The target, a KTSC domain-containing protein from Microbacteriaceae, poses a mixed chemical problem. Its site combines aromatic rings and a methionine with both acidic and basic side chains, so a binder must cover a greasy surface while accommodating charges of either sign.

Target sequence: MSAAEEAWFEARPKGTVLRLTTTAGQHFEVEAEGGAFRDFILHSGSPAQGFAGRTSRHGGARVFWSSSMLARWVALGRCSVELVPAGGAQ

Starting design, a helical minibinder of 94 residues: MEEYERRAQELERVGARLQRRSRRIRRAGDGDAAEYRRFMDRVNDAVIDVFELAGAVPVTPASRRLRRRLFRAMRELKAIADEFELLVARARAR

Here is the predicted structure of the unmutated complex.
């Protein structure tokens, strides 16, 4: 676990989109919302897809990830992260 | 589905232990930032485990009950982690 990694996530400007890839090959995108990250649950393979099937129809359960959790996920070596360029399709 | 059920049961047992420990740590009230952070990290490991299991479960009508169980487990664990994030911040401010 690294405080520098957590600070990096916390510093992402609102609207920044990150793509996360787990070691199992799951891909999902999250959007920075001021220190937390909204999981879009729009991409095939998102782990949140298992929760959201019905809940998206009922106003959508939102899954929010804290900077500390994302930093932990990466520090464990179970996830990698990349910035999605503005205007990129994903 | 029996394997996913077994893994979910194990994660629920881990969650119950983390819930009890979280209450004990909060009641004692004497932790420093590093101690609170170590526990928060343990809780976040469990959140990650639940999240990854949920992603592995096929999305079918037959798995709906299991997926709801996993969502509830994740939500409860995240609440603990959020609480301890506050405790870490407060301890660092002292």
């Amino acid at each position: 676990m690294s405080a520098a990694e957590e600070a990096w996530f916390e510093a992402r400007p609102k609207g920044t989109v990150l793509r996360l890839t787990t070691t199992a090959g799951q891909h999902f995108e999250v959007e920075a919302e001021g220190g937390a990250f909204r999981d879009f649950i729009l991409h095939s393979g998102s782990p949140a897809q298992g929760f959201a099937g019905r809940t998206s129809r009922h106003g959508g359960a939102r899954v929010f990830w804290s900077s500390s959790m994302l930093a932990r996920w990466v520090a464990l070596g179970r996830c990698s992260v990349e910035l999605v360029p503005a205007g990129g399709a994903q | 589905m029996e394997e996913y059920e077994r893994r979910a049961q194990e994660l629920e047992r881990v969650g119950a232990r983390l819930q009890r420990r979280s209450r004990r740590i909060r009641r004692a009230g004497d932790g420093d930032a590093a101690e609170y952070r170590r526990f928060m990290d343990r809780v976040n490991d469990a959140v990650i485990d639940v999240f990854e299991l949920a992603g592995a479960v096929p999305v079918t009508p037959a798995s709906r009950r299991l997926r709801r169980r996993l969502f509830r487990a994740m939500r409860e664990l995240k609440a603990i982690a959020d609480e301890f994030e506050l405790l870490v911040a407060r301890a660092r401010a002292r």

Every structure and effect on binding here is a prediction model's plausible guess, not a measurement. Each mutant is made from, and compared with, the best design so far, called the reference. Residues belong to the binder unless marked as the target's.

## Mutant 1

How should R67K with R68Q rank against the starting design in predicted binding?

About level, so the reference stays. In helix 3, R67 only grazes target G50, and K67, R68 and Q68 make no lasting contact. The pose shifts and a few contacts elsewhere disappear, at little apparent cost.

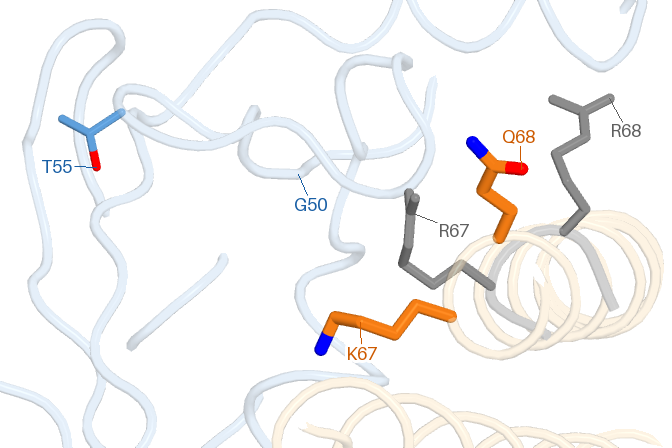
R67K and R68Q by target G50 and T55, with old side chains gray, new ones orange and target residues blue. Only one of the repeated predictions is pictured each time, with dashes for its possible hydrogen bonds; only those that persist from model to model count as bonds in the text.

## Mutant 2

Do M40F, I48G, F51Y and F71R improve predicted binding?

No, they make it far worse, and no reliable pose emerges. In the reference, I48 rests on target R72 and W73, while F51 and F71 meet target aromatic rings. Removing a hydrophobic side chain, putting glycine in a helix and replacing a ring with a charge could all contribute.

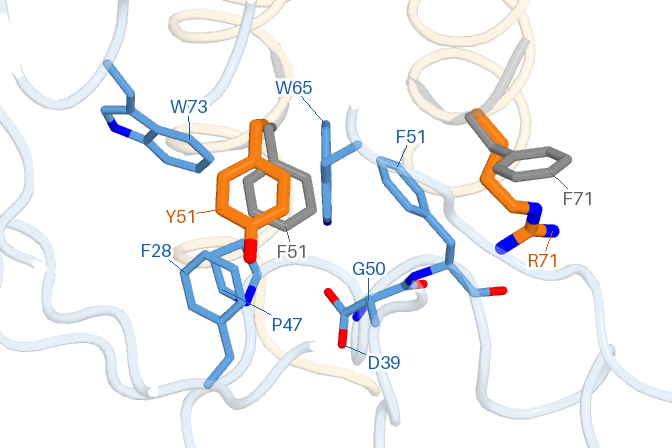
F51Y and F71R, laid onto the reference pose, with target F28, F51, W65 and W73.

## Mutant 3

What is the predicted verdict on F51Y with V59I?

Neutral. Y51 keeps target W65 and W73 while trading target F28 and P47 for target F51. In the loop, I59 settles against target Q49 and G50. The aromatic patch seems to tolerate an added hydroxyl.

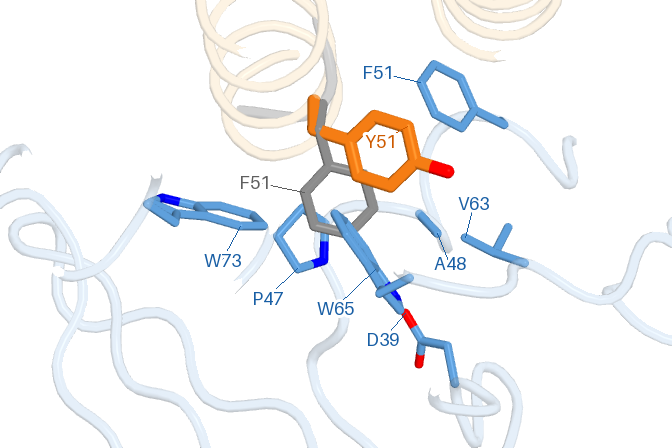
F51Y among target P47, F51, W65 and W73.

## Mutant 4

Is predicted binding lower or higher after I48Y and F51Y?

Lower. Y48 reaches target T22 and R78, the pose shifts, and Y51 retains only target F28. E52 also loses its hydrogen bond to target W73. Since F51Y is tolerated in mutant 3, the bulky ring at 48 is the likelier cause.

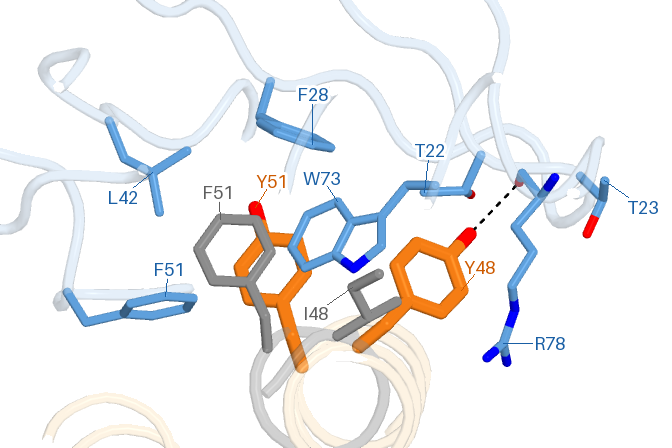
I48Y and F51Y with target T22, F28, W73 and R78.

## Mutant 5

Is predicted binding lost with V47E and E85K?

No, it is gained, and this mutant becomes the reference. E85 in helix 3 sits near the like charges of target E6 and E10, whereas K85 forms salt bridges with both. E47 lies against target M69 as valine did, and K78 gains a bridge to target D39. Turning repulsion into attraction probably explains the gain, though neither change is tested alone.

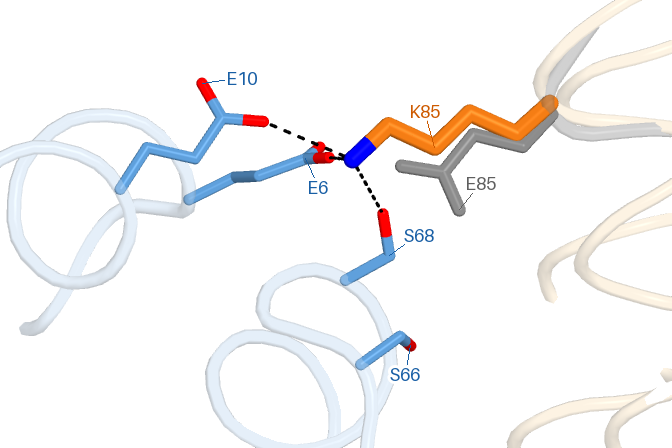
E85K with target E6 and E10.

## Mutant 6

Should E47R with K78L make the binder bind better?

No, predicted binding stays about the same. R47 keeps target M69 and adds a hydrogen bond to target S66. L78 still touches target F64 but gives up target W65 and the bridge to target D39. With D41 now bridging to target R72, gains and losses may cancel.

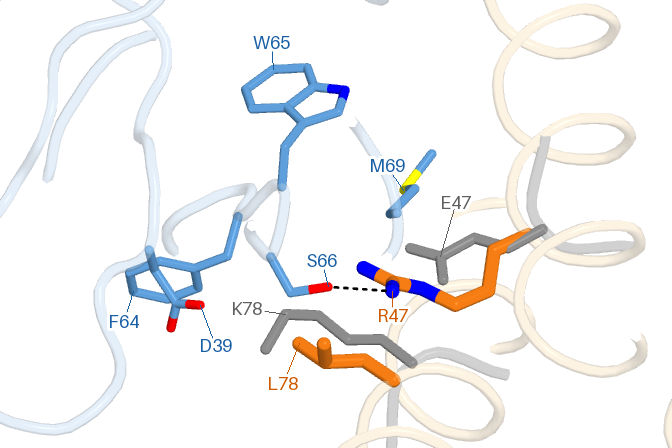
E47R and K78L with target D39, F64, S66 and M69.

## Mutant 7

Where should E47Y with I48V rank in predicted binding?

Far below the reference. Y47 adds contacts with target F64 and W65, while K78 loses the latter. The shorter V48 keeps target W73 but exchanges target M69 and R72 for target R78. Poorer filling at 48 or crowding at 47 may be responsible.

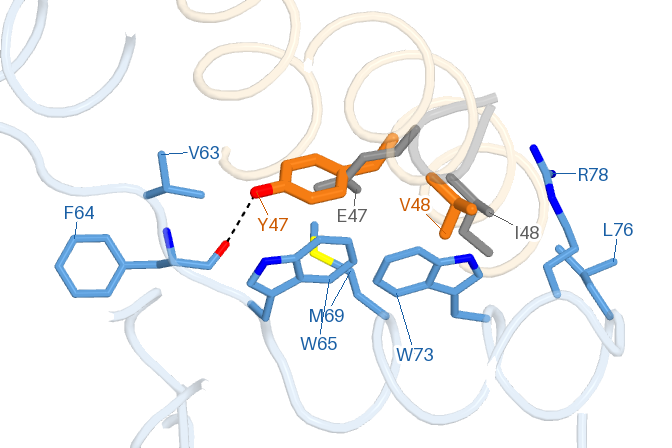
E47Y and I48V with target F64, W65, M69 and W73.

## Mutant 8

Do N44L and F51M improve predicted binding?

Yes, and both enter the reference. L44 keeps target M69 and R72 and adds target S68. M51 stays on target W65 and W73 and touches target F51 instead of target F28. Flexible methionine may fit among these rings better than phenylalanine, but the credit cannot be divided.

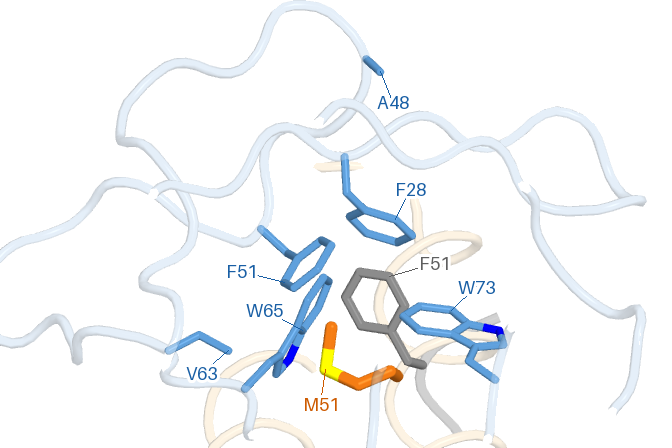
F51M among target F28, F51, W65 and W73.

## Mutant 9

What verdict is predicted for G15L with F71Y?

Neutral, so neither is kept. Position 15 in helix 1 makes no stable contact with either side chain. The ring at 71 moves from target V63 to target F51, apparently an even trade of hydrophobic partners.

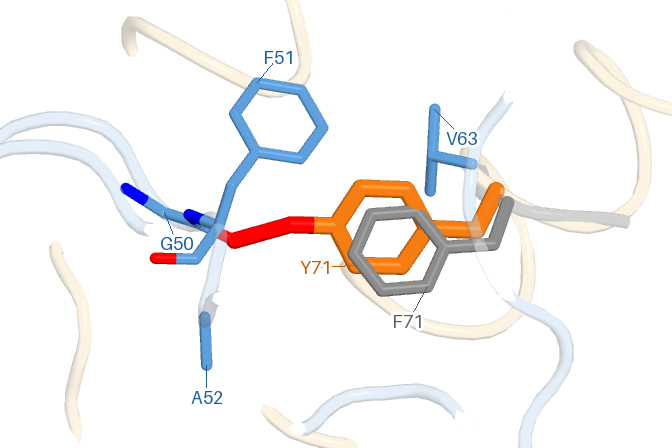
F71Y with target F51 and V63.

## Mutant 10

Is predicted binding lower or higher after M40R, D41N, L44N and F71Y?

Higher, and all four carry forward. Where M40 only brushes target S68, R40 rests on it and forms a salt bridge with target E6, which K85 relinquishes. The restored N44 hydrogen-bonds to target S68. N41 touches target R72 without the former bridge, and Y71 stays on target V63. Giving each of the two target glutamates a cationic partner plausibly helps, though no change is isolated.

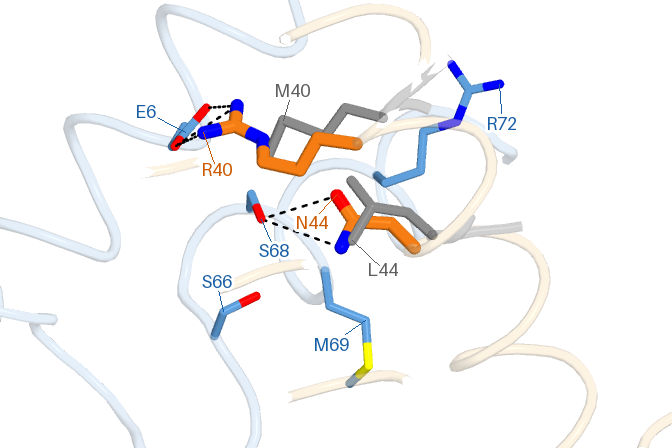
M40R and L44N with target E6, S68, M69 and R72.

## Mutant 11

Is predicted binding lost with D45Y and E47R?

Yes, it declines steeply, leaving no dependable pose. In the reference, D45 pairs with target R72 and E47 lies on target M69. Because E47R is tolerated in mutant 6, suspicion falls on losing the aspartate, although the surrounding residues now differ.

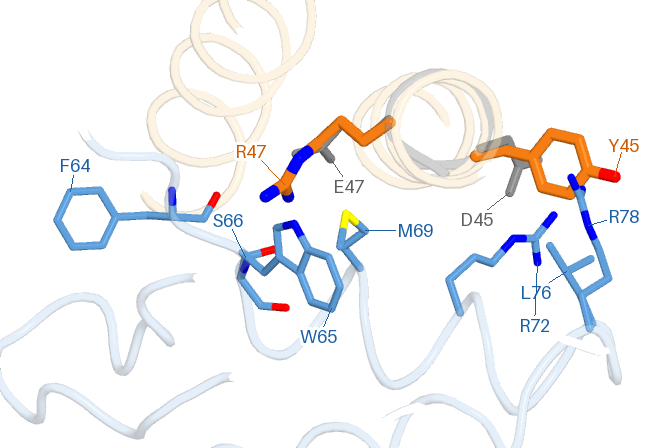
D45Y and E47R, laid onto the reference pose, with target M69 and R72.

## Mutant 12

Should N44Q, I48V, R68E and K78R make the binder bind better?

No, it is predicted to bind much worse. Q44 keeps the hydrogen bond to target S68, but both Q44 and V48 leave target M69. The new arginine at 78 still bridges to target D39 yet loses target F64 and W65, and E68 merely skims target G59. Key polar links survive, so looser packing is the likelier explanation.

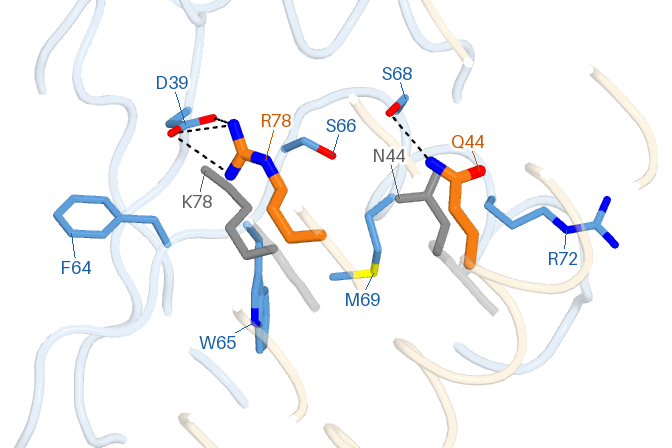
N44Q and K78R with target D39, F64, S68 and M69.

## Mutant 13

How should E47L, M74K, R75I and D82L together rank in predicted binding?

Far below the reference. L47 keeps target M69, but K74 loses it, I75 leaves target A61, and L82 scarcely reaches target F37. The pose shifts, and K78 loses its bridge to target D39. A charge at the hydrophobic position 74 may be especially costly.

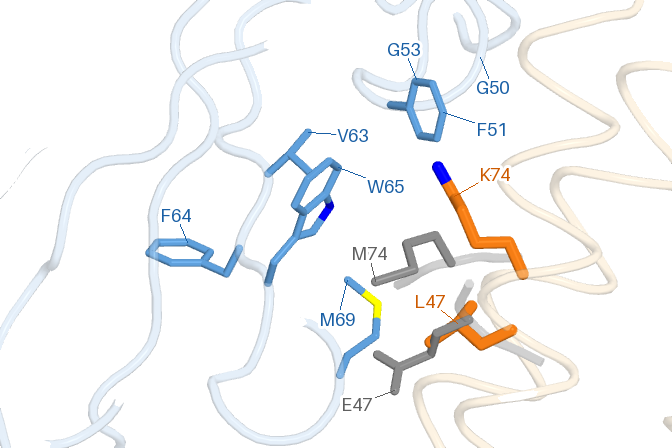
E47L and M74K with target G50, F51, G53 and M69.

## Mutant 14

Do D45Q and I48E improve predicted binding?

No, it falls sharply, and the binder cannot be placed with confidence. Glutamine lacks the charge that D45 offers target R72, while glutamate puts a charge where I48 covers target M69 and W73. Either could undermine the hold of helix 2.

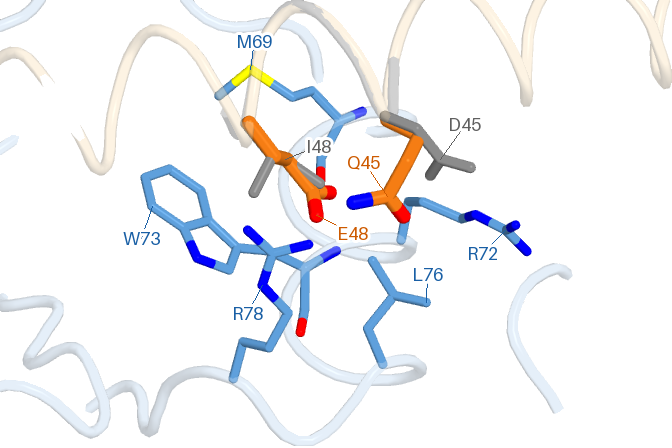
D45Q and I48E, laid onto the reference pose, with target M69, R72 and W73.

## Mutant 15

What is the predicted verdict on D49Q, Y71F, K78F and K85S?

Detrimental. Salt bridges vanish from D49 to target R78, from K78 to target D39, and from K85 to target E10. F71 adds target F51 and A61, and F78 lies against target F64, but this packing evidently does not replace the charge pairs.

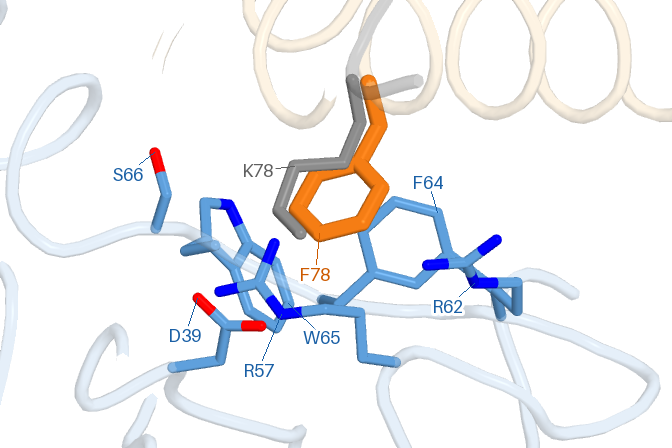
K78F with target D39, F64, W65 and S66.

## Mutant 16

Is predicted binding lower or higher after N44E and M74L?

Much lower. E44 still hydrogen-bonds to target S68 but leaves target R72, and L74 moves from target M69 to target F51 and V63. R40, K78 and D82 also shed contacts. These modest rearrangements do not fully explain so large a drop.

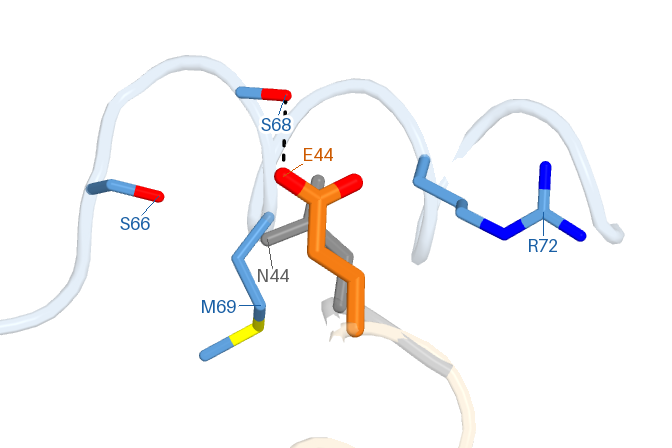
N44E with target S68, M69 and R72.

## Mutant 17

Is predicted binding lost with I48D and E52A?

Yes, it declines greatly, and the binder adopts a different pose. A52 loses the hydrogen bonds to target Q26 and W73 and the bridge to target R78. D48 abandons isoleucine's packing to pair with target R54 and hydrogen-bond to target W73. Helix 2 probably loses a hydrophobic and a polar anchor at once.

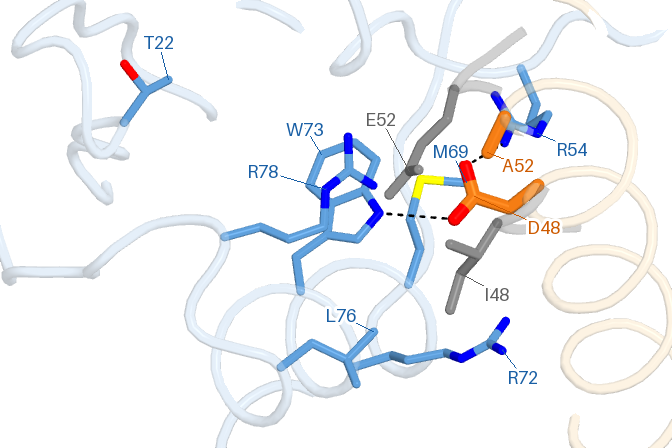
I48D and E52A with target R54, W73 and R78.

## The overall best

Mutant 10 is the best design, with predicted binding far better than at the start. Its net changes are M40R, D41N, V47E, F51M, F71Y and E85K.

Final sequence: MEEYERRAQELERVGARLQRRSRRIRRAGDGDAAEYRRFRNRVNDAEIDVMELAGAVPVTPASRRLRRRLYRAMRELKAIADEFKLLVARARAR

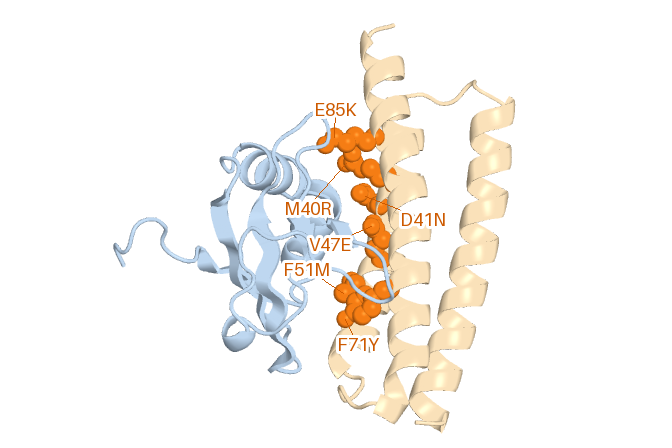
The final complex, with the target pale blue, the binder pale orange and side chains that differ from the start as orange spheres.

## What this target wants

The predictions favor a hydrophobic center ringed by matched charges, though grouped changes make each residue's role an inference. At the center, I48 covers target M69, R72 and W73, M51 fits against target F28, W65 and W73, and M74 touches target M69. Position 44 suits asparagine or leucine, and 71 takes phenylalanine or tyrosine.

Around them, acidic D45, D49 and E52 face target R72 and R78, while basic R40, K78 and K85 face target E6, D39 and E10. Position 78 has some latitude, accepting leucine alongside E47R.

The predictions disfavor an acid at 85, removing the acids at 45 or 52, and trading several salt bridges for packing. Long polar side chains at 44 and replacements of M74 appear only in much poorer mutants. Most consistently, every mutant that makes I48 smaller, aromatic or charged is predicted to bind worse.